# Substitutions in an antibody Fv against an archaeal ArsR regulator

The target was an ArsR family transcriptional regulator from a Candidatus Bathyarchaeota archaeon.

Target sequence: MRKKMNIDDLIMEVLREAGRPLTTVEIADMVLAKKEVCLDEIPLYLNRLEKTGLIVKKFDVKTKTYFWSLS

Starting Fv, with heavy (HC) and light (LC) chains each numbered sequentially: VH: EVQLVESGGGLVQPGGSLRLSCAASGFTISDYDIHWVRQAPGKGLEWVAYIILEYDATSYADSVKGRFTISADTSKNTAYLQMNSLRAEDTAVYYCARPDIGGTPILAYWGQGTLVTVSS VL: DIQMTQSPSSLSASVGDRVTITCRASQSIASLLAWYQQKPGKAPKLLIYSASSLQSGVPSRFSGSRSGTDFTLTISSLQPEDFATYYCQQAAMMSPTFGQGTKVEIK

In silico complex, binder last:
């Protein structure tokens, strides 16, 4: 039985590989680079993952962006 | 149902002040970034300010920095834009807006706008 | 700051025409781009979010695409209600930037 890698798995993989907090743009570009995804709704997936407690978000006032990291 | 209603616009002389209100219903303003966006007559859209109550964070466009202050009263579920030292170039329709998904300013909900005219 | 360069500033078209509007970001914004439609005297209406996703209630004749930092809004068959001004907007930063707008007029 074949299992398709879903967007949540790709986001978690990208965050593990980076080893640092990433911006939404960085995550979207790195997920796209894996060519597993045609989806343009990365913010939706990030918000859902954050609600599960698997990732955390922090707002950076200087850059005016959110950063995402593993819990 | 999500609604945003602006009020407080009007005619004011250069150097004057106005306070705009953005009354929210159908959601709690502390859960979303709230934005002000303006549009001068016959011109394009210009972002003015945001407030992110969760992080106690505000930001302003360079064109209004030091003159405008965004704030909110959570007990009234209302955001405000205090506009001081008004200039002719501040003449515009002022919209408040919020995203569908907090944290990304893809502005899904807009008010009807309130007109501010700065004229002698 | 991220600049959004939108083209053309205006165009004339007939009902049924295919219309294409482009927008270029000054740096990578991934797919964090929105398209808005605005009719005179009305607030902007969100059409497309995340570069290519249709907002609920938006007709399927509207589509968006991305190639690098270049973004396109396409109306496959222009309808009378589509004569309006269209804006792109980057959503990569919490302080968004809009393109200057494209006015779509009847020919």
């Amino acid at each position: 039985m074949r299992k398709k890698m879903n967007i949540d798995d790709l986001i978690m993989e990208v965050l593990r590989e980076a080893g640092r907090p990433l911006t939404t743009v960085e995550i979207a570009d790195m997920v796209l680079a894996k060519k597993e995804v045609c989806l343009d709704e990365i913010p939706l997936y990030l918000n859902r993952l954050e609600k599960t407690g698997l990732i955390v978000k922090k707002f950076d006032v200087k850059t005016k962006t959110y950063f995402w990291s593993l819990s | 149902e999500v609604q945003l209603v602006e009020s407080g616009g009007g005619l004011v002389q250069p150097g004057g002040s106005l306070r705009l209100s953005c009354a929210a219903s159908g959601f709690t303003i502390s859960d979303y970034d709230i934005h002000w966006v303006r549009q001068a007559p016959g011109k394009g859209l210009e972002w003015v300010a945001y407030i992110i109550l969760e992080y106690d964070a505000t930001s302003y466009a360079d064109s209004v920095k030091g003159r405008f202050t965004i704030s909110a009263d959570t007990s009234k579920n209302t955001a405000y834009l205090q506009m001081n030292s008004l200039r002719a170039e501040d003449t515009a329709v002022y919209y408040c807006a919020r995203p569908d998904i907090g944290g990304t300013p893809i502005l899904a909900y807009w008010g009807q706008g309130t007109l501010v005219t700065v004229s002698s | 700051d991220i600049q959004m360069t939108q083209s053309p500033s205006s165009l004339s078209a007939s009902v049924g025409d295919r219309v294409t509007i482009t927008c270029r970001a000054s740096q990578s914004i991934a797919s964090l781009l929105a398209w808005y439609q605005q009719k005179p005297g009305k607030a902007p209406k969100l059409l497309i979010y995340s570069a290519s996703s249709l907002q609920s209630g938006v007709p399927s004749r509207f589509s968006g695409s991305r190639s690098g930092t270049d973004f396109t809004l396409t109306i496959s068959s222009l309808q009378p209600e589509d004569f309006a001004t269209y804006y792109c907007q980057q959503a990569a930063m919490m302080s968004p930037t809009f393109g200057q707008g494209t006015k779509v007029e009847i020919k």

All structures and binding outcomes here came from computational prediction, and none was measured experimentally.

## Mutant 1

HC Y50F, LC A30P and LC S52M were together predicted to be deleterious. In the starting design, HC Y50 (CDR-H2) lay against target F59, LC A30 (CDR-L1) against target V25, and LC S52 (CDR-L2) hydrogen-bonded to target D40. The mutant could not be placed reliably on the target, so the cause remained unclear. The starting design stayed as the baseline.

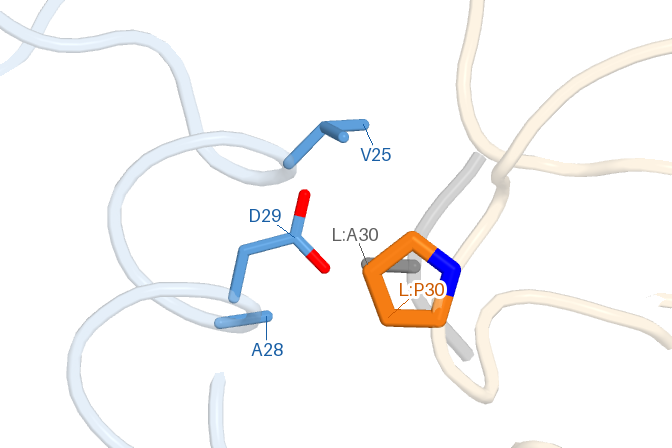
LC A30P beside target V25, A28 and D29, with the old side chain in gray, the new one in orange and target residues in blue. These views use one predicted model apiece and draw its polar contacts as dashes; only those that persist from model to model count as bonds in the text.

## Mutant 2

With LC I29E, S31E and S50K, predicted affinity decreased. LC I29 had only grazed target V25, while LC S31 and S50 had hydrogen-bonded to target D40, the latter through the target's backbone. Again no reliable complex emerged. New glutamates in CDR-L1 may have been repelled by target D29 and D40, though this could not be checked.

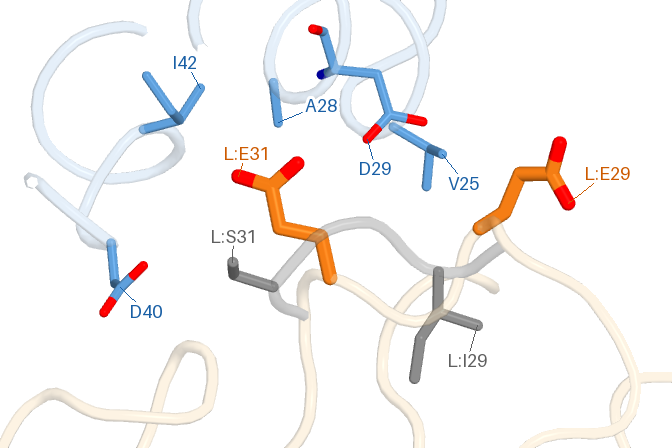
LC I29E and S31E, laid onto the earlier design's pose, with target V25, A28, D29, D40 and I42.

## Mutant 3

Combining HC G102A, HC G103Y and LC A30Y was predicted to be damaging. The CDR-H3 glycines had sat at the fringes of target K57 and Y66, respectively, and LC A30 against target V25. Every substitution added bulk, but the modelled binding position was too uncertain to show whether crowding was responsible.

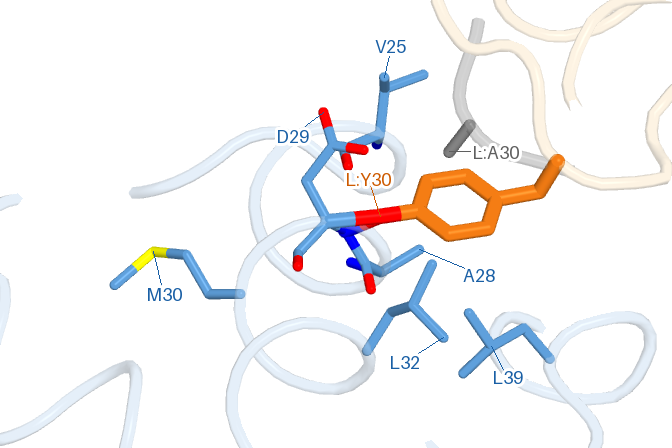
LC A30Y with target V25, A28, D29, M30, L32 and L39.

## Mutant 4

HC Y55E with HC G103E increased predicted affinity. In CDR-H2, HC Y55 had hydrogen-bonded to the backbone of target K57 and packed against target K58, F59 and Y66. The glutamate kept the contacts with both aromatic rings and hydrogen-bonded to target Y66.

HC E103 reached much further than glycine, lying along target K57, Y66 and W68, hydrogen-bonding to target N47 and forming a salt bridge with target K57. HC E54 also paired with that lysine, while HC Y50 lost its packing against target F59. Acids around the lysine probably outweighed the closeness of HC E103 to the like-charged target E50. Neither substitution was tested alone, and both entered the baseline.

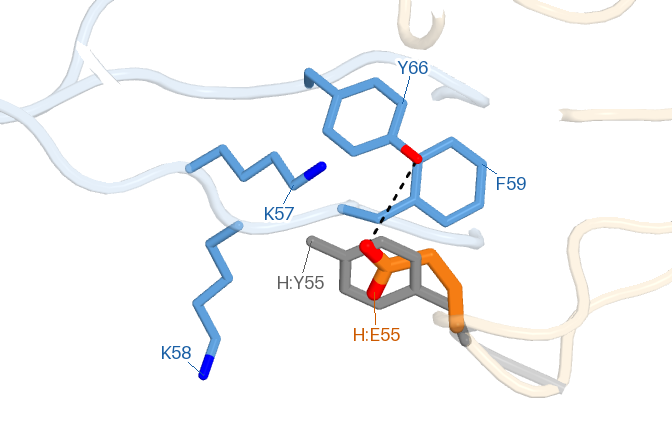
HC Y55E with target K57, K58, F59 and Y66.

## Mutant 5

LC S53G, in CDR-L2, produced a large increase in predicted affinity. Serine and glycine alike made only marginal contact with target D40, but nearby LC Y49 now packed against that aspartate. Glycine may have let the loop settle differently, although the contacts hardly explained so large a gain. This mutant became the baseline.

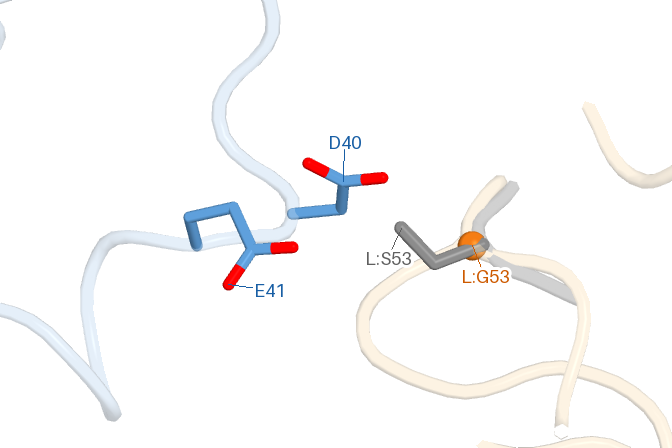
LC S53G with target D40 and E41.

## Mutant 6

The framework substitution LC Y49K was predicted to be deleterious. The tyrosine had rested against target D40 and hydrogen-bonded to target E41. Lysine formed a salt bridge with target E41 but gave up the packing, while LC L32 gained contact with target V25. In this background, the charge pair apparently did not make up for the ring, and the tyrosine was retained.

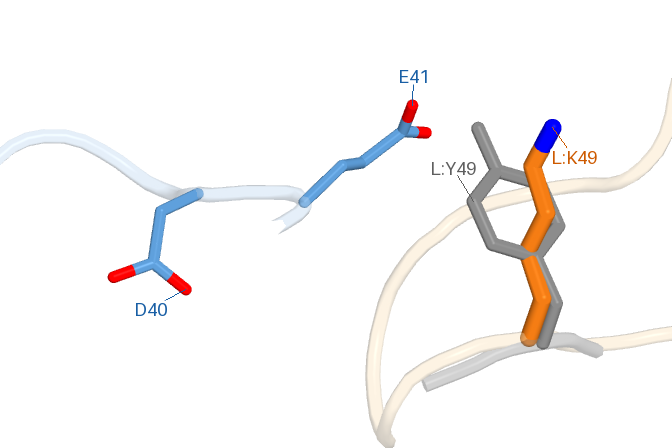
LC Y49K with target D40 and E41.

## Mutant 7

Pairing LC Y49K with the reversion LC G53S lowered predicted affinity. The restored serine packed against target D40, but the lysine held no stable contact with the target, leaving the tyrosine's hydrogen bond to target E41 unreplaced. The baseline was unchanged.

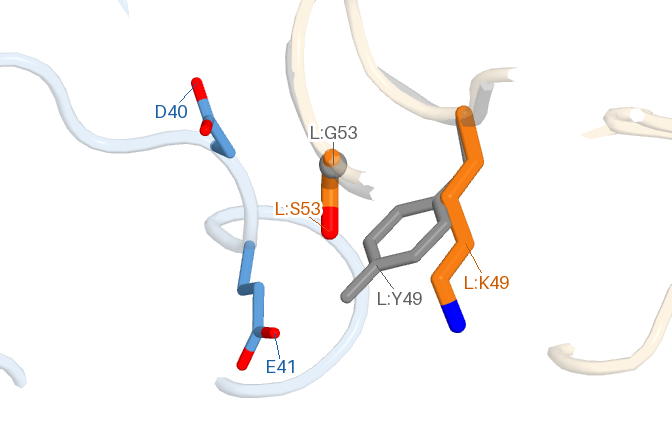
LC Y49K and G53S with target D40 and E41.

## Mutant 8

HC I101Y, LC Y49K and LC G53S were together predicted to be advantageous. In CDR-H3, HC I101 had packed against target P43, L44 and N47. Tyrosine kept those contacts, extended to target E41, and hydrogen-bonded to both that glutamate and the backbone of target L44.

LC K49 now lay against target E41 and formed a salt bridge with it, while LC S53 only brushed target L39 and E41. LC S50 shifted from target D40 to E41, and LC L32 gained contact with target V25. Only HC I101Y separated this design from mutant 7, so it accounted for the turnaround, perhaps by holding target E41 where the lysine could reach it. All three substitutions joined the baseline.

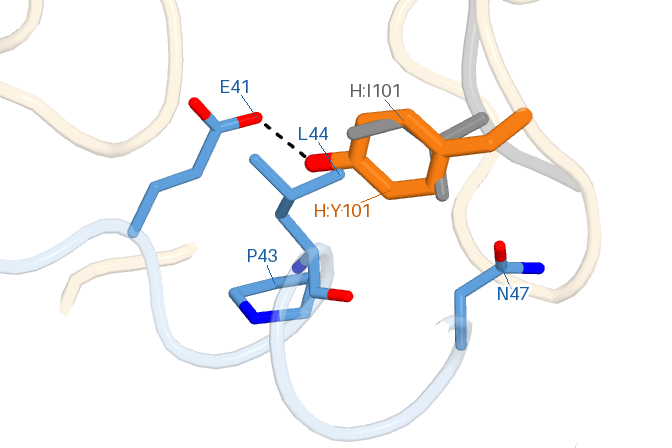
HC I101Y with target E41, P43, L44 and N47.

## Mutant 9

Predicted affinity fell sharply with HC Y50G and HC E103Y. HC Y50 had been only lightly engaged with target F59 and K64, and glycine made no lasting contact. HC Y103 still covered target K57, Y66 and W68 and hydrogen-bonded to target E50, but the salt bridge to target K57 and the hydrogen bond to target N47 were gone.

HC E55 took up a salt bridge with target K57 while losing its hydrogen bond to target Y66, and HC S59 lost its own to target K64. Either the missing charge or a gap left by the glycine could have been responsible.

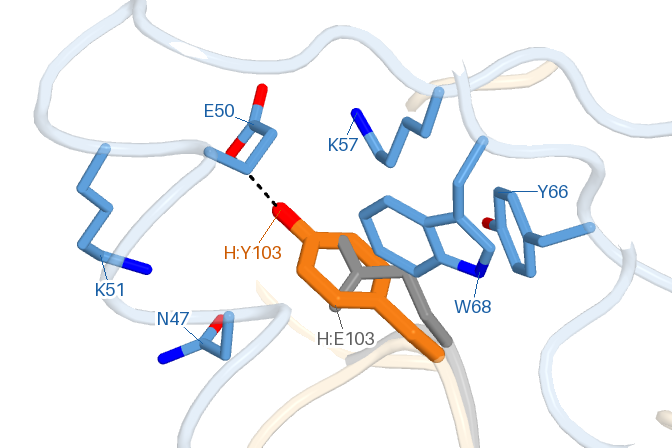
HC E103Y with target N47, E50, K51, K57, Y66 and W68.

## Mutant 10

HC Y101F plus LC S53A was predicted to be damaging. Phenylalanine preserved the packing against target P43, L44 and N47, but lost both the contact with target E41 and the tyrosine's hydrogen bonds. LC A53 packed against target E41 and, like LC S50 and S52, gained a hydrogen bond with target D40. The result suggested that the tyrosine hydroxyl mattered, although the accompanying substitution left this unproven.

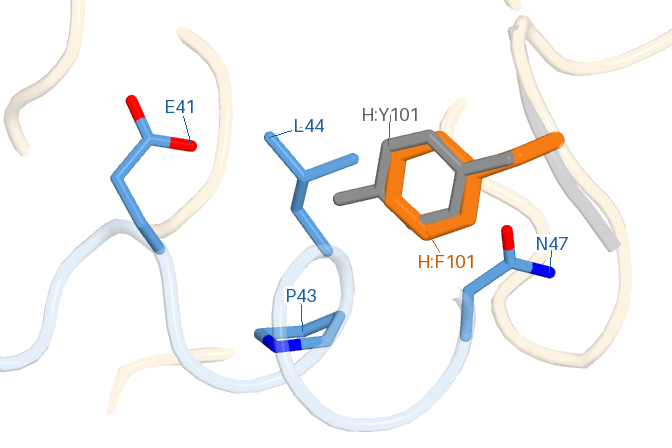
HC Y101F with target E41, P43, L44 and N47.

## Mutant 11

A large decrease in predicted affinity followed HC E55M, LC A30H and LC L32V. Methionine lay against target K57, F59 and Y66 but lost the glutamate's hydrogen bond to the last of these. Histidine kept contact with target V25 and added a hydrogen bond to target D29. Where leucine had covered target T24, V25 and P43, the shorter valine scarcely reached V25. HC Y101 also lost its hydrogen bonds, so the cost may have been spread across both chains.

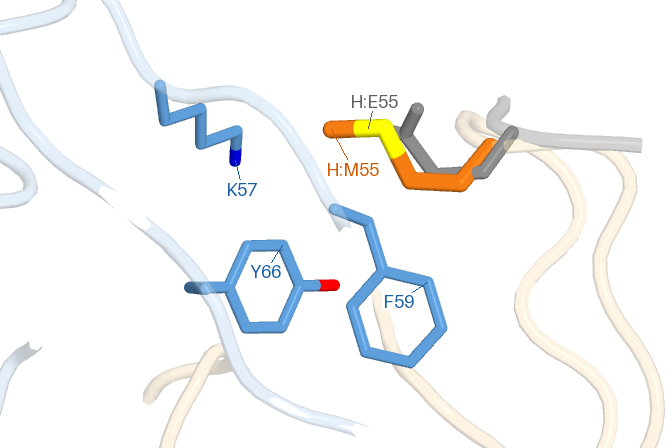
HC E55M with target K57, F59 and Y66.

## Mutant 12

HC E54D and LC M94Q were together predicted to be strongly deleterious. Aspartate, shorter than glutamate, no longer formed the salt bridge with target K57. In CDR-L3, glutamine kept the methionine's contacts with target F59 and Y66 and its backbone hydrogen bond with target K64, but no longer packed against that lysine. HC Y101 also disengaged from target E41, and HC E55 lost its hydrogen bond. Reduced reach and a polar group on an aromatic surface were both plausible causes.

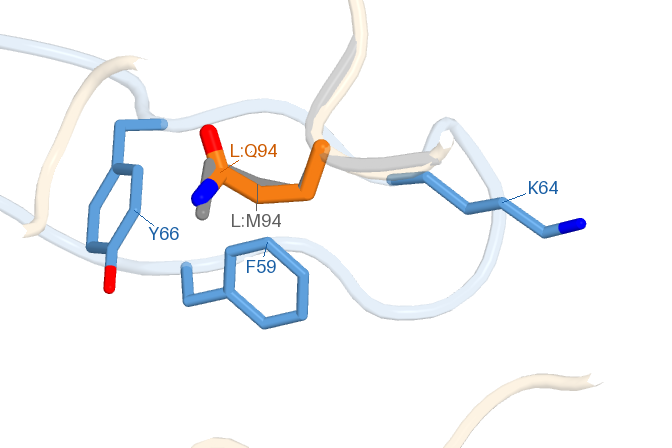
LC M94Q with target F59, K64 and Y66.

## Mutant 13

On its own, HC S59D reduced predicted affinity. The serine's hydrogen bond to target K64 gave way to packing and a salt bridge. However, HC K65 now sat close to the same target lysine, and HC Y101 no longer packed against target E41. Repulsion between the lysines, or a small shift of the interface, may have outweighed the new charge pair.

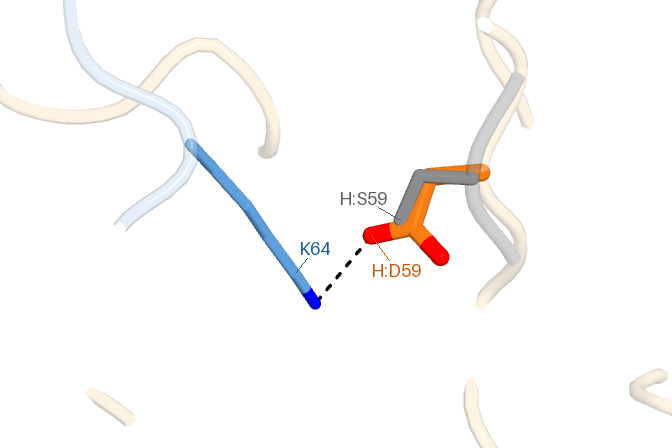
HC S59D with target K64.

## Mutant 14

HC G102Y was predicted to be highly damaging. Glycine had just grazed target N47, and the much larger tyrosine made only glancing contacts with target N47, K57 and Y66. Neighbouring HC Y101 lost its packing against target E41. These small changes did not fully explain the drop, though CDR-H3 may have needed glycine's flexibility to position the residues on either side.

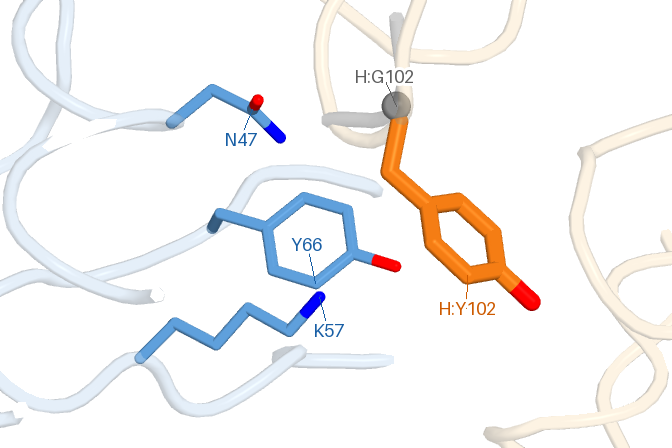
HC G102Y with target N47, K57 and Y66.

## Mutant 15

With LC S28G, I29L and A30Y, predicted affinity decreased markedly. Glycine removed the serine's hydrogen bond to target D29, while leucine stayed as peripheral as isoleucine. Tyrosine left the alanine's place against target V25 for target A28 and L39, hydrogen-bonding to the L39 backbone. LC S50 and S52 gained hydrogen bonds to target D40, but LC L32 came away from target V25 and HC Y101 from target E41. The remodelled CDR-L1 may have traded away more useful contacts than it gained.

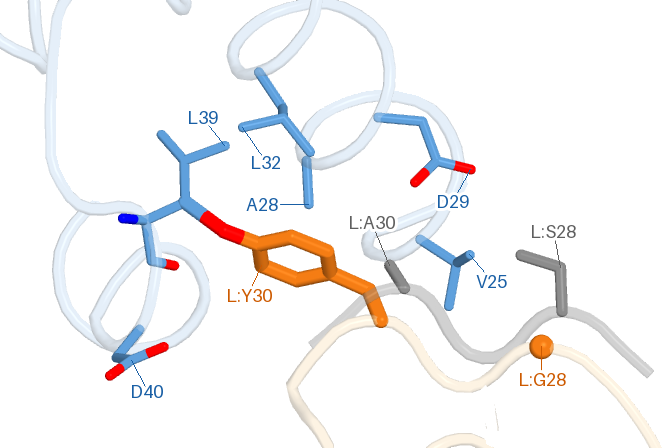
LC A30Y and S28G with target V25, A28, D29, L32, L39 and D40.

## Mutant 16

HC Y50Q with LC S53N was predicted to be deleterious. Glutamine, like the tyrosine, was only marginally involved, and asparagine added a hydrogen bond to the backbone of target L39. Elsewhere, HC E55 and S59 lost their hydrogen bonds to target Y66 and K64, and LC M94 stopped packing against target K64. The same hydrogen bonds had vanished in mutant 9, hinting that HC Y50 supported its neighbours.

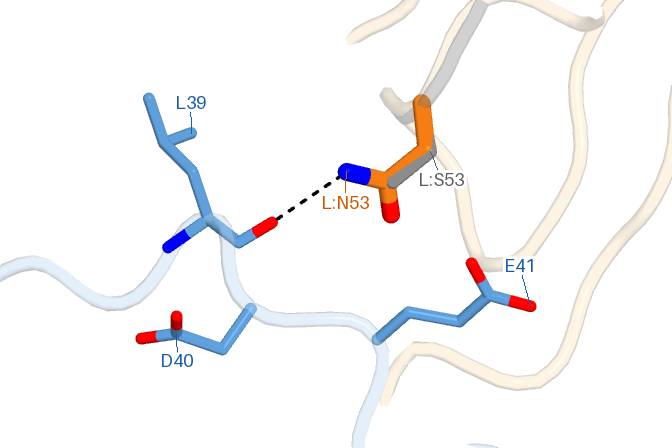
LC S53N with target L39, D40 and E41.

## What the predictions favored

Mutant 8 was the best design overall, with a confidently modelled interface and a predicted affinity far above that of the starting Fv. It carried HC Y55E, I101Y and G103E and LC Y49K, with LC position 53 back to serine.

Final sequence: VH: EVQLVESGGGLVQPGGSLRLSCAASGFTISDYDIHWVRQAPGKGLEWVAYIILEEDATSYADSVKGRFTISADTSKNTAYLQMNSLRAEDTAVYYCARPDYGETPILAYWGQGTLVTVSS VL: DIQMTQSPSSLSASVGDRVTITCRASQSIASLLAWYQQKPGKAPKLLIKSASSLQSGVPSRFSGSRSGTDFTLTISSLQPEDFATYYCQQAAMMSPTFGQGTKVEIK

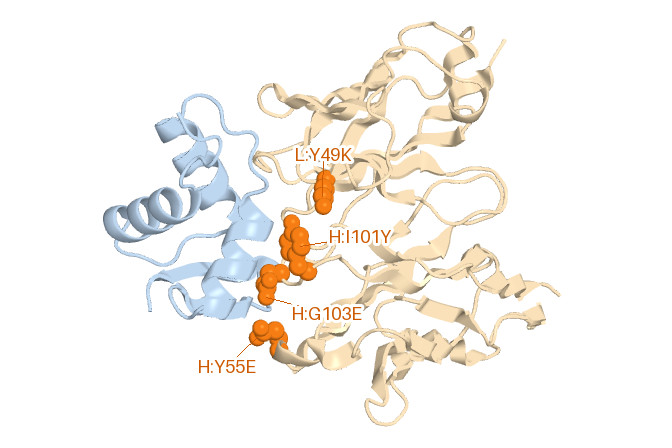
The whole final complex, with the target in pale blue, the binder in pale orange and side chains that differ from the start as orange spheres.

Around target K57 and Y66, the predictions favored glutamates at HC 54, 55 and 103, long enough to pack or to reach polar partners. At target E41, P43, L44 and N47, they favored tyrosine at HC 101, combining a ring with a hydroxyl. Lysine at LC 49 appeared in an improved design only alongside that tyrosine. Glycine at LC 53 had helped greatly in an earlier background but was never combined with it.

The favored design also kept nonpolar side chains against target F59 (HC I52, HC A57, LC M94) and V25 (LC A30, LC L32). HC S59 hydrogen-bonded to target K64, while LC S28 and R66 supplied a hydrogen bond and a salt bridge to target D29.

The clearest things to avoid were tyrosine at HC 102 and aspartate at HC 59. Replacing HC Y50, enlarging LC A30 and shortening HC E54 or LC L32 were also disfavored, though tested only in combinations. A new salt bridge or hydrogen bond often failed to raise predicted affinity when existing contacts were lost with it.